Target, a DUF4065 domain-containing protein: MPSTTPIATKHKSPRSGKKTNIFDIANYIIENNICPITKMKMNKMIYYAHAKSLVEYNEPLVTEEMQAWIYGPVFPTLTKVLKKFTYQPIPINTIKQGNSNKLTAQQKAILDTIIQKYGDKKASFLSHQTHDELPWLNAYDEHKPWSENVINDEDIKTYFHQHLTKIQ

Starting nanobody, numbered sequentially along its chain: QVQLQESGGGLVQAGGSLRLSCAVSGITFSDYFMYWYRQAPGKQRELVAIIPHDRLKYYADSAKGRFTISRDNTKNTVYLQMDNLKPEDTAVYYCNADDDAENYWGQGTQVTVSS

Computed backbone of the complex, before any changes:
Amino acid sequence: MPSTTPIATKHKSPRSGKKTNIFDIANYIIENNICPITKMKMNKMIYYAHAKSLVEYNEPLVTEEMQAWIYGPVFPTLTKVLKKFTYQPIPINTIKQGNSNKLTAQQKAILDTIIQKYGDKKASFLSHQTHDELPWLNAYDEHKPWSENVINDEDIKTYFHQHLTKIQ
Amino acid sequence: QVQLQESGGGLVQAGGSLRLSCAVSGITFSDYFMYWYRQAPGKQRELVAIIPHDRLKYYADSAKGRFTISRDNTKNTVYLQMDNLKPEDTAVYYCNADDDAENYWGQGTQVTVSS
């Protein structure tokens, strides 16, 4: 394995006192995506879904913290669970702690839009796109490529209000 | 058929410089994250540098300030410029291409730094 995926950061967002939901979201994407999905692609698609929720409903989709890593936005909580799927599609039923039926109709509609828009794109395309966007650029620290560079929701809302075609 | 071919290794005196090249064929090069790794005899393979695309680079601590990674997407080639070489840089250097779905390794090029 050539990847140097780091140890999960201890830092968590104070606003995330709510129950974990990222595994419900990840299961929905695995179950409904038109192509096999990798860990990297999943993280980027969830990021864009989260941005859509913030812009259109002023409500976070994901309760978990996201960080700016070298390849773009990452949810460390999800990545820890999926550590062994480097270079491999994630099989359905892999994430036992999540249940896509817990998602609301609004959340599913958000995810369906992102699946339609990005579900067949390469992870590298999504990674490169996020590198050109202010939320990642503002948070990324080249000295800490795999930890503690929290991407805040306000930067996401501000940027994507001006770039609606990326989430519609 | 995908092929990654490293070149530019050799014998050099401490304090000297080498430029490694890795020519890539059989893939859409611009879609791939490119890496340099190295492995000394009896040691684990270790990361040296990463270049996901031409605007972003990362270096392991052992390489910072002495090595420069770059890529030329028109020539499908990634480079590692190595300056102020030390005997501890002696290793086989491998390039690696990764697009999250597929991962390819070159055969390696030997770098030997004499004191």

All structures and effects on binding described here are computed predictions, not laboratory measurements.

Do the binder mutations D31S, H53R and L56M strengthen or weaken the complex?

Result: They are predicted to weaken it greatly, so the starting design remains the running best. Originally, D31 forms a salt bridge with target K122, H53 hydrogen-bonds to target H131, and L56 rests against target I70, H131, W136 and Y140. The variant has no reliable pose, but serine removes a complementary charge and arginine may fit poorly among the target's histidines.

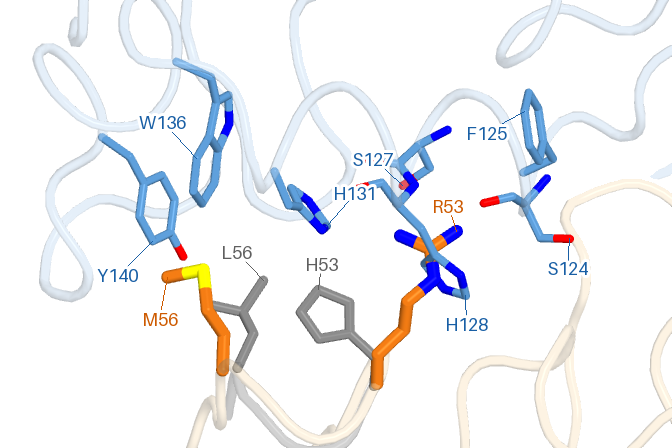
L56M and H53R overlaid on the earlier pose near target H128, H131 and W136, with old side chains gray, new ones orange and target residues blue. These views use one predicted model apiece and draw its polar contacts as dashes; some don't hold up in repeat predictions, and the text doesn't count them.

Would dropping the D31N, F33L, L56I design from the panel mean missing a better binder?

Result: No, predicted binding declines sharply. Binder F33, in CDR1, lies against target M40, Y71, S124 and S127. The variant cannot be placed confidently. Leucine may cover this patch less well than a ring, and asparagine cannot keep the salt bridge.

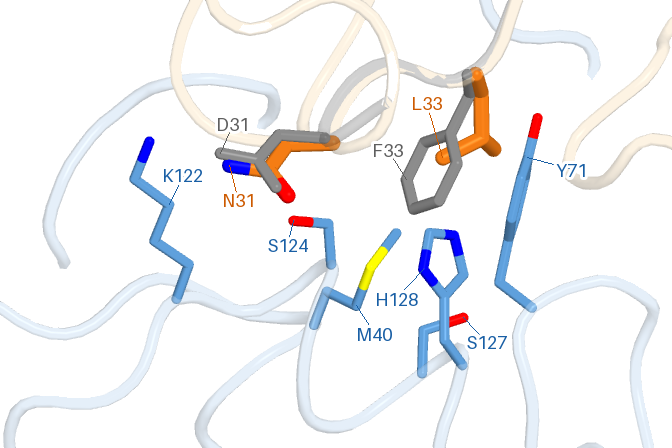
F33L and D31N overlaid on the earlier pose near target M40, Y71 and K122.

Are L56I, D99T and A101I bad news for binding?

Result: Yes, the prediction is much worse. Binder D99 and A101, in CDR3, only graze the target, while L56 is well packed. The new arrangement is uncertain, and the old contacts do not explain so large a loss.

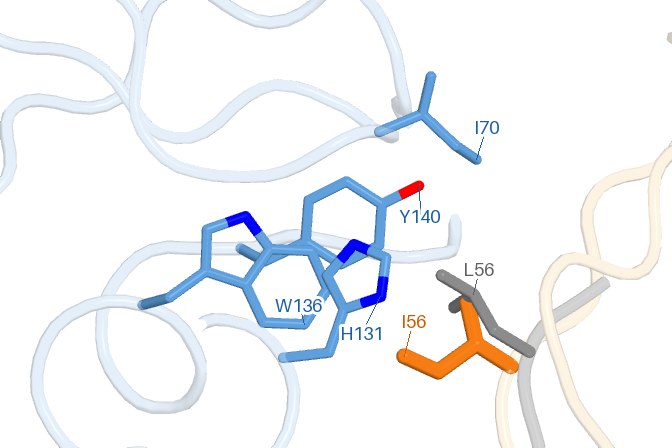
L56I beside target I70, H131, W136 and Y140.

Claim: the F33Y, I50Y, Y58H design and the running best bind about equally. True or false?

Result: False; modelled binding is far worse, with no dependable pose. Binder I50 and Y58, in CDR2, both touch target I70 and W146. Tyrosine at 50 may crowd this hydrophobic patch, while histidine at 58 offers it less surface.

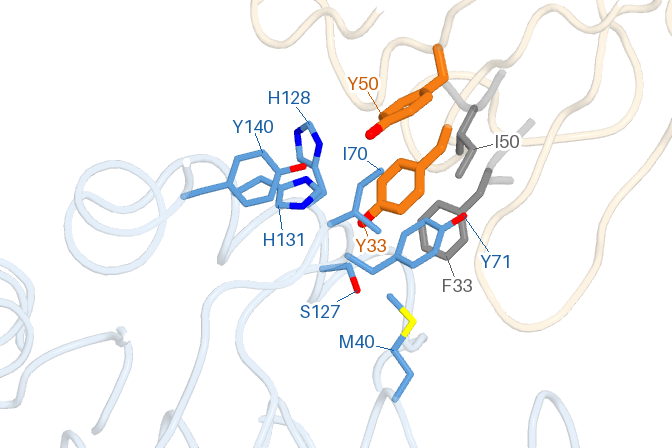
F33Y and I50Y beside target M40, I70 and Y71.

Would one anticipate the F33I, I50V, D98Q design to bind less well than the running best?

Result: Yes, much weaker binding is predicted. Binder D98 hydrogen-bonds to target Y87, and whether glutamine can do so is unresolved. The other mutations shrink side chains facing target Y71 and I70, possibly leaving gaps.

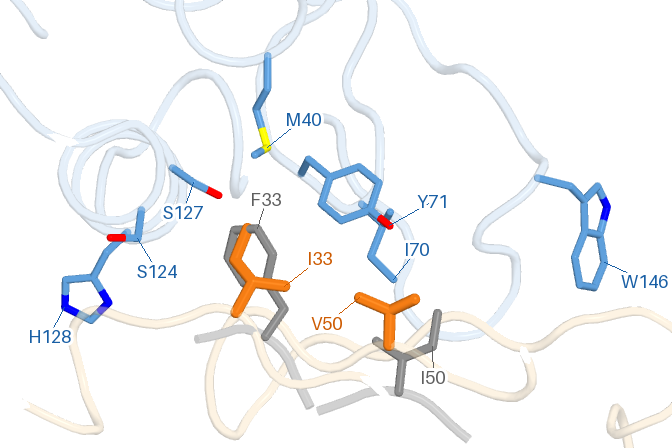
F33I and I50V beside target M40, I70, Y71 and W146.

Statement: S30T, D31L and N103D would impair recognition of the target. True?

Result: True, recognition is predicted to suffer badly, and no trustworthy pose emerges. Binder S30 hardly reaches the target, so likelier causes are losing D31's charge beside target K122 or disturbing N103's hydrogen bond to target Y87.

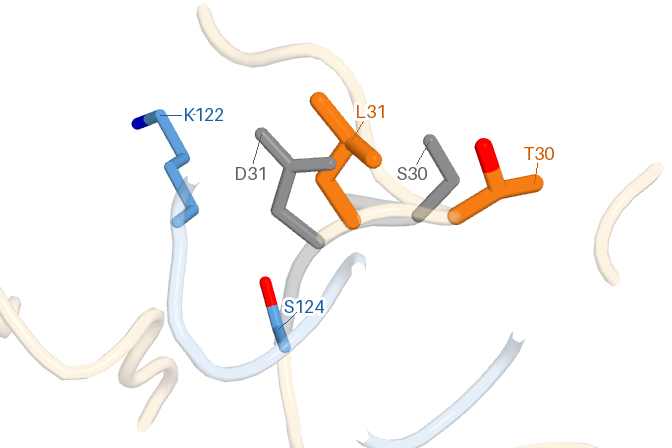
D31L and S30T beside target K122 and S124.

Do F33Y, R55S and L56Y strengthen or weaken the complex?

Result: They weaken the modelled complex severely, leaving its geometry uncertain. Serine cannot replace the salt bridge from binder R55 to target D132, and the tyrosines may be too bulky or polar for already packed sites.

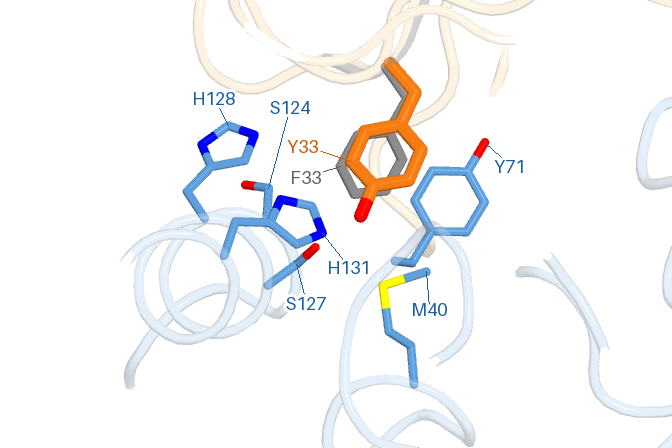
F33Y overlaid on the earlier pose near target M40, Y71 and S127.

Would leaving out the F33T, Y58M, N103V design mean missing a better binder?

Result: No, computed binding falls steeply. The binder gives up rings facing target Y71 and W146, along with the amide beside target Y87. With no reliable pose, any of these losses could be responsible.

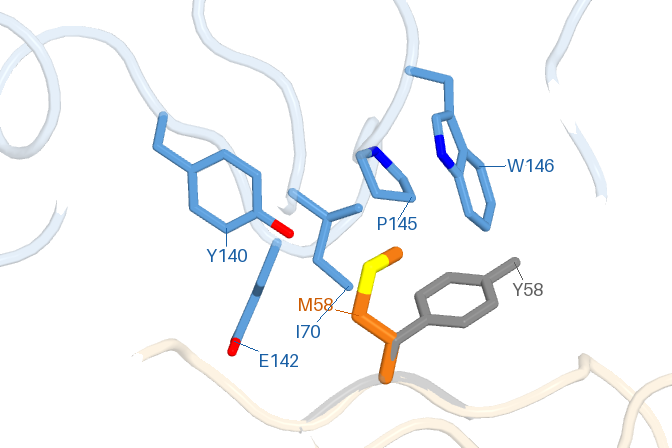
Y58M overlaid on the earlier pose near target I70, P145 and W146.

Is the combination of L56I, D98E and A101L bad news for binding?

Result: No, it is good news: predicted binding improves, and all three mutations enter the running best. Where A101 only brushes target Y87, L101 lies against target T38, Q88 and P89, and binder D100 gains a backbone-to-backbone hydrogen bond with target Y87. Binder E98 preserves the hydrogen bond to that tyrosine. Binder I56 keeps target H131 and W136 but loses I70 and Y140, and binder Y58 also leaves target I70. Leucine's longer nonpolar reach plausibly drives the gain, though no design isolates it.

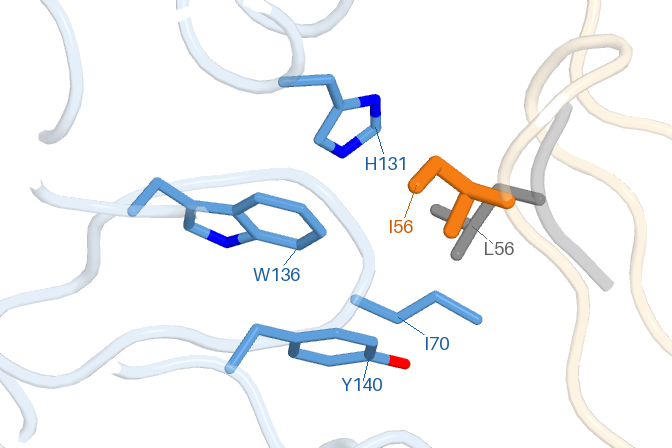
L56I beside target I70, H131, W136 and Y140.

Claim: the Y58W, D99S, L101R design and the running best bind about equally. True or false?

Result: False; it is predicted to bind far worse and cannot be positioned reliably. Binder Y58 touches target P145 and W146, while D99 is peripheral. Arginine may disrupt leucine's fit against target T38, Q88 and P89, but the effects cannot be separated.

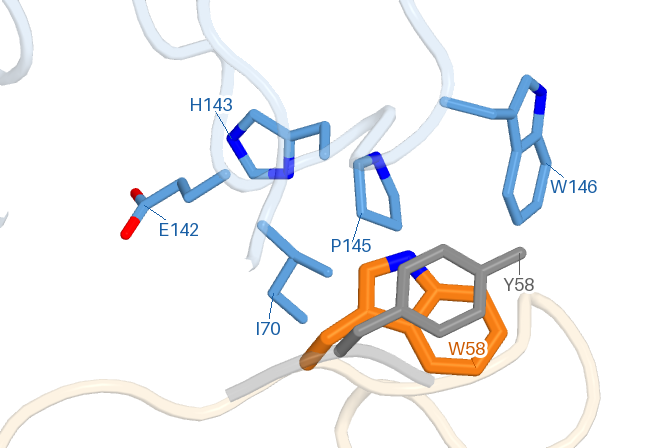
Y58W beside target I70, P145 and W146.

Would one anticipate weaker binding from K57R, D99T and L101Y?

Result: Yes, far weaker binding is expected. Binder positions 57 and 99 make little or no contact before or after. Y101 keeps leucine's partners and adds hydrogen bonds to the backbone of target P36 and I37. However, binder D100 loses its hydrogen bonds to target T38 and Y87, bonding to the backbone of A123 instead. The larger ring may gain its contacts at its neighbour's expense.

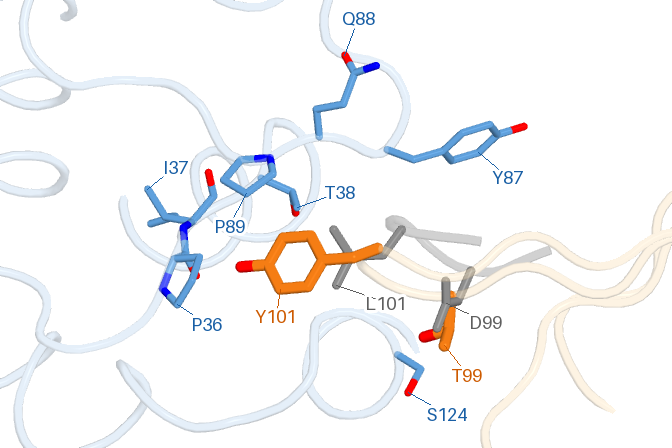
L101Y and D99T beside target P36, I37, T38 and Y87.

Statement: I56V, Y58F and L101N would impair recognition of the target. True?

Result: True, modelled recognition is greatly impaired. V56 retains isoleucine's partners, F58 adds target I70, and binder D99 gains a salt bridge to target K122. Yet N101 only skims the surface, and binder D100 again loses its hydrogen bonds to target T38 and Y87. Loosening this part of CDR3 appears to outweigh the gains.

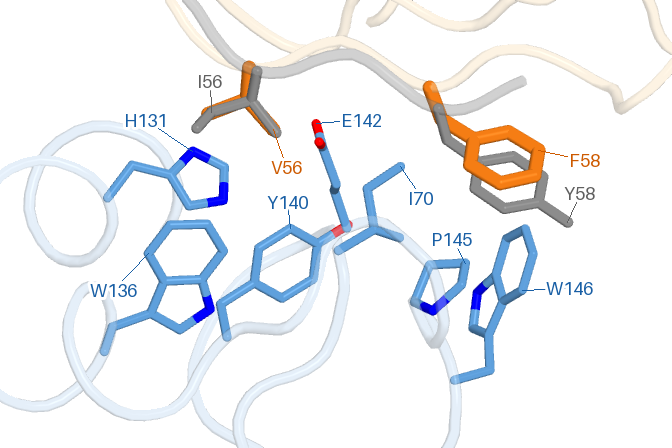
Y58F and I56V beside target I70, H131, W136 and W146.

Do Y58F, E98W and D100W strengthen or weaken the complex?

Result: They are predicted to weaken it drastically, and no convincing pose remains. Binder E98 and D100 supply hydrogen bonds around target Y87 and T38, a polar network that two bulky tryptophans probably cannot preserve.

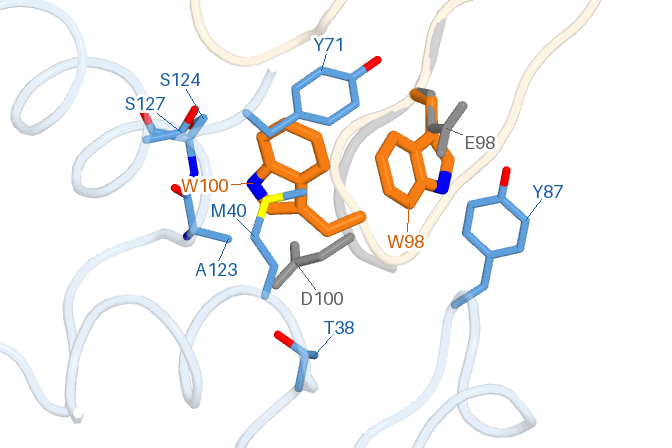
D100W and E98W overlaid on the earlier pose near target T38, Y87 and A123.

Would discarding the D31G, I50L, R55P design mean missing a better binder?

Result: No, expected binding is much poorer, and the placement is uncertain. The binder loses the charges that pair with target K122 and D132, and reshapes a side chain facing target I70 and W146. Glycine and proline may also distort its loops.

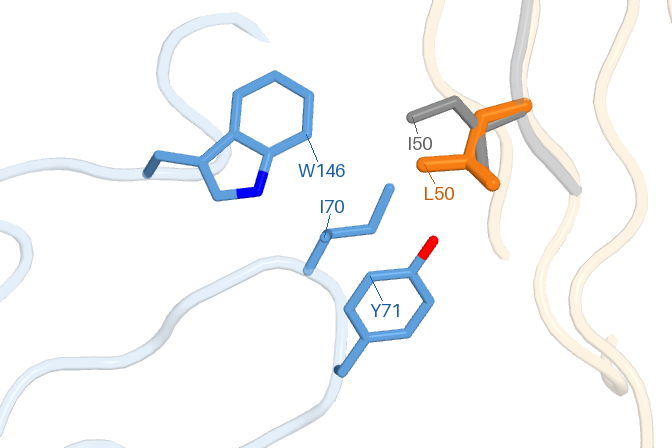
I50L overlaid on the earlier pose near target I70, Y71 and W146.

Do S30E, Y58N and D100E spell bad news for binding?

Result: Yes, predicted binding drops heavily. N58 trades ring packing against target P145 and W146 for a hydrogen bond to target Y140. E100 still touches target T38 but loses aspartate's hydrogen bonds, suggesting that length matters as well as charge. Binder E30 makes no lasting contact.

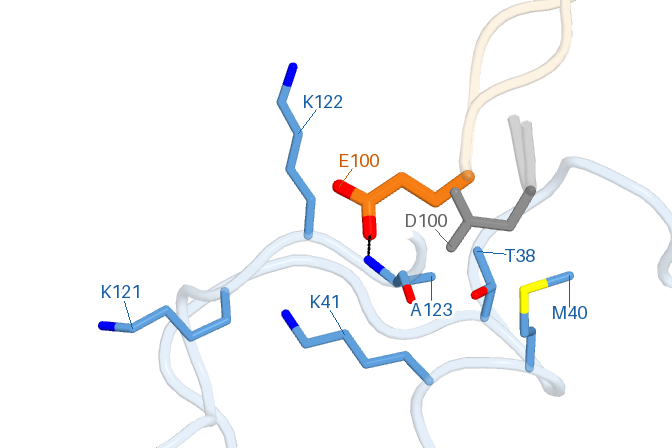
D100E beside target T38, M40 and A123.

Claim: the D54E, Y58W, E102A design and the running best bind about equally. True or false?

Result: False; it is predicted to bind better and becomes the running best, with all three mutations kept. W58 retains target P145 and W146 and also reaches I70. Binder position 54 has no stable contact and 102 only grazes target Y87, before and after. The broader ring is thus the likeliest contributor, although it is never tried alone and does not rescue the earlier design containing D99S and L101R.

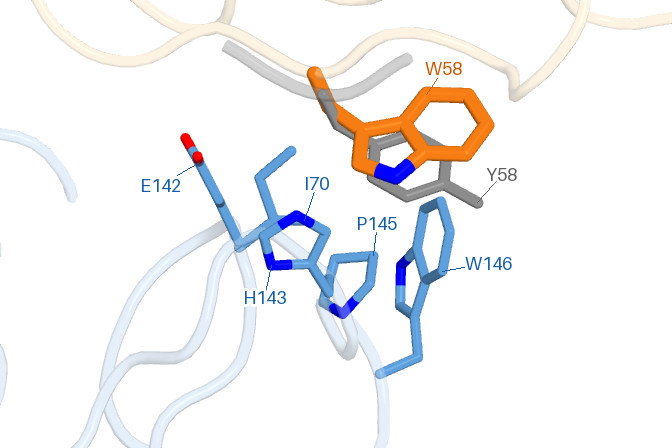
Y58W beside target I70, P145 and W146.

Would one anticipate the D31L, F33V, I56S design to bind less well than the running best?

Result: Yes, computed binding is far weaker, with no credible pose. In the running best, D31 leans on target K122, F33 covers the patch around target Y71, and I56 meets target H131 and W136. Valine and serine probably leave the latter two sites underfilled.

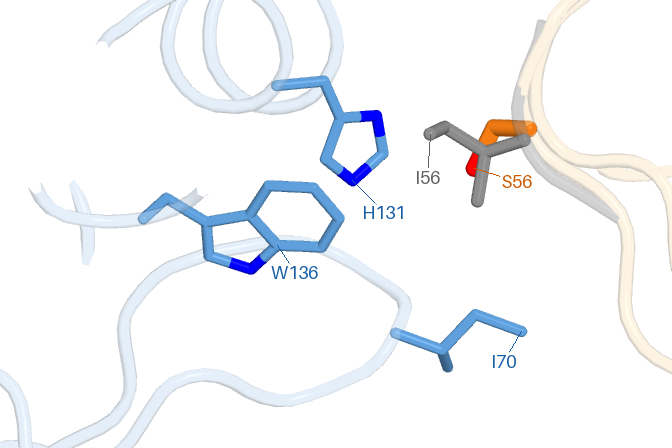
I56S overlaid on the earlier pose near target I70, H131 and W136.

Statement: R55N, E98D and A102D would impair recognition of the target. True?

Result: True, a large loss is predicted. N55 forfeits the salt bridge to target D132, D98 touches target Y87 without hydrogen-bonding, and D102 makes no stable contact. Binder D100 loses its backbone bond to target Y87, and packing against target P145 and W146 thins, despite new contacts elsewhere. Since D98 does form its hydrogen bond in the starting design, the effect of shortening it probably depends on context.

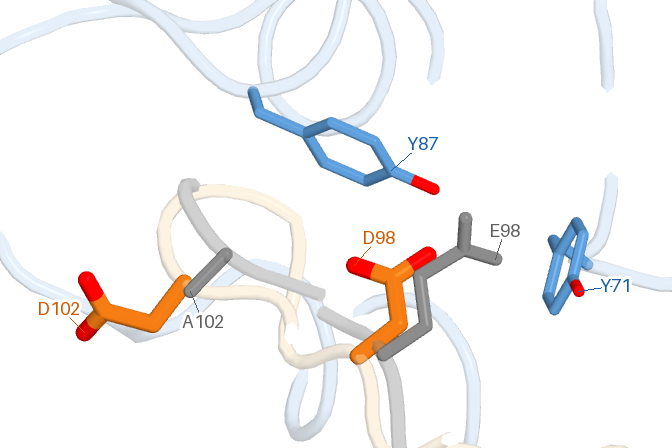
E98D and A102D beside target Y71 and Y87.

The best design overall carries D54E, L56I, Y58W, D98E, A101L and E102A. It has a confidently modelled interface and is predicted to bind far better than the starting nanobody.

Final sequence: QVQLQESGGGLVQAGGSLRLSCAVSGITFSDYFMYWYRQAPGKQRELVAIIPHERIKWYADSAKGRFTISRDNTKNTVYLQMDNLKPEDTAVYYCNAEDDLANYWGQGTQVTVSS

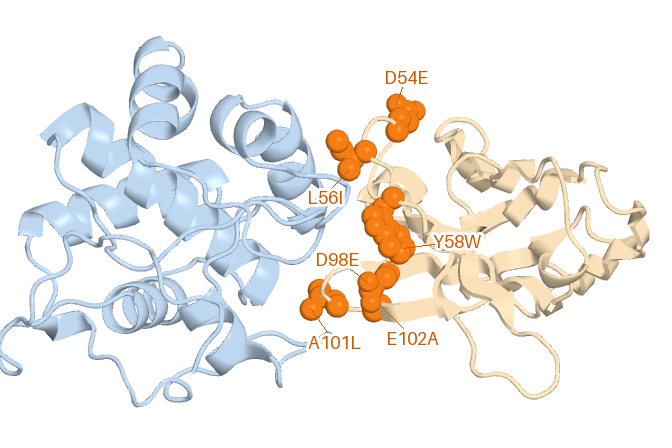
The whole final complex, with the target pale blue, the binder pale orange and side chains that differ from the start as orange spheres.

Against this target, the predictions favor a binder with a hydrophobic and aromatic centre: F33 against target M40 and Y71, I50 and P52 against target I70, an aliphatic residue at 56 against target H131 and W136, and a broad ring such as W58 across target I70, P145 and W146. Around it, they favor keeping binder D31 beside target K122, R55 paired with target D132, and the hydrogen bonds from Y35 and H53 to target Y71 and H131, respectively. In CDR3, they favor E98 and N103 bonding to target Y87, a short D100 bonding to target T38 and Y87, and a medium-sized nonpolar residue such as L101 against target T38, Q88 and P89.

The predictions disfavor designs that replace binder F33, remove the charge at 31 or 55, shrink the ring at 58, or gain contacts while sacrificing D100's hydrogen bonds. Because every design changes several residues together, these preferences for individual positions remain inferences.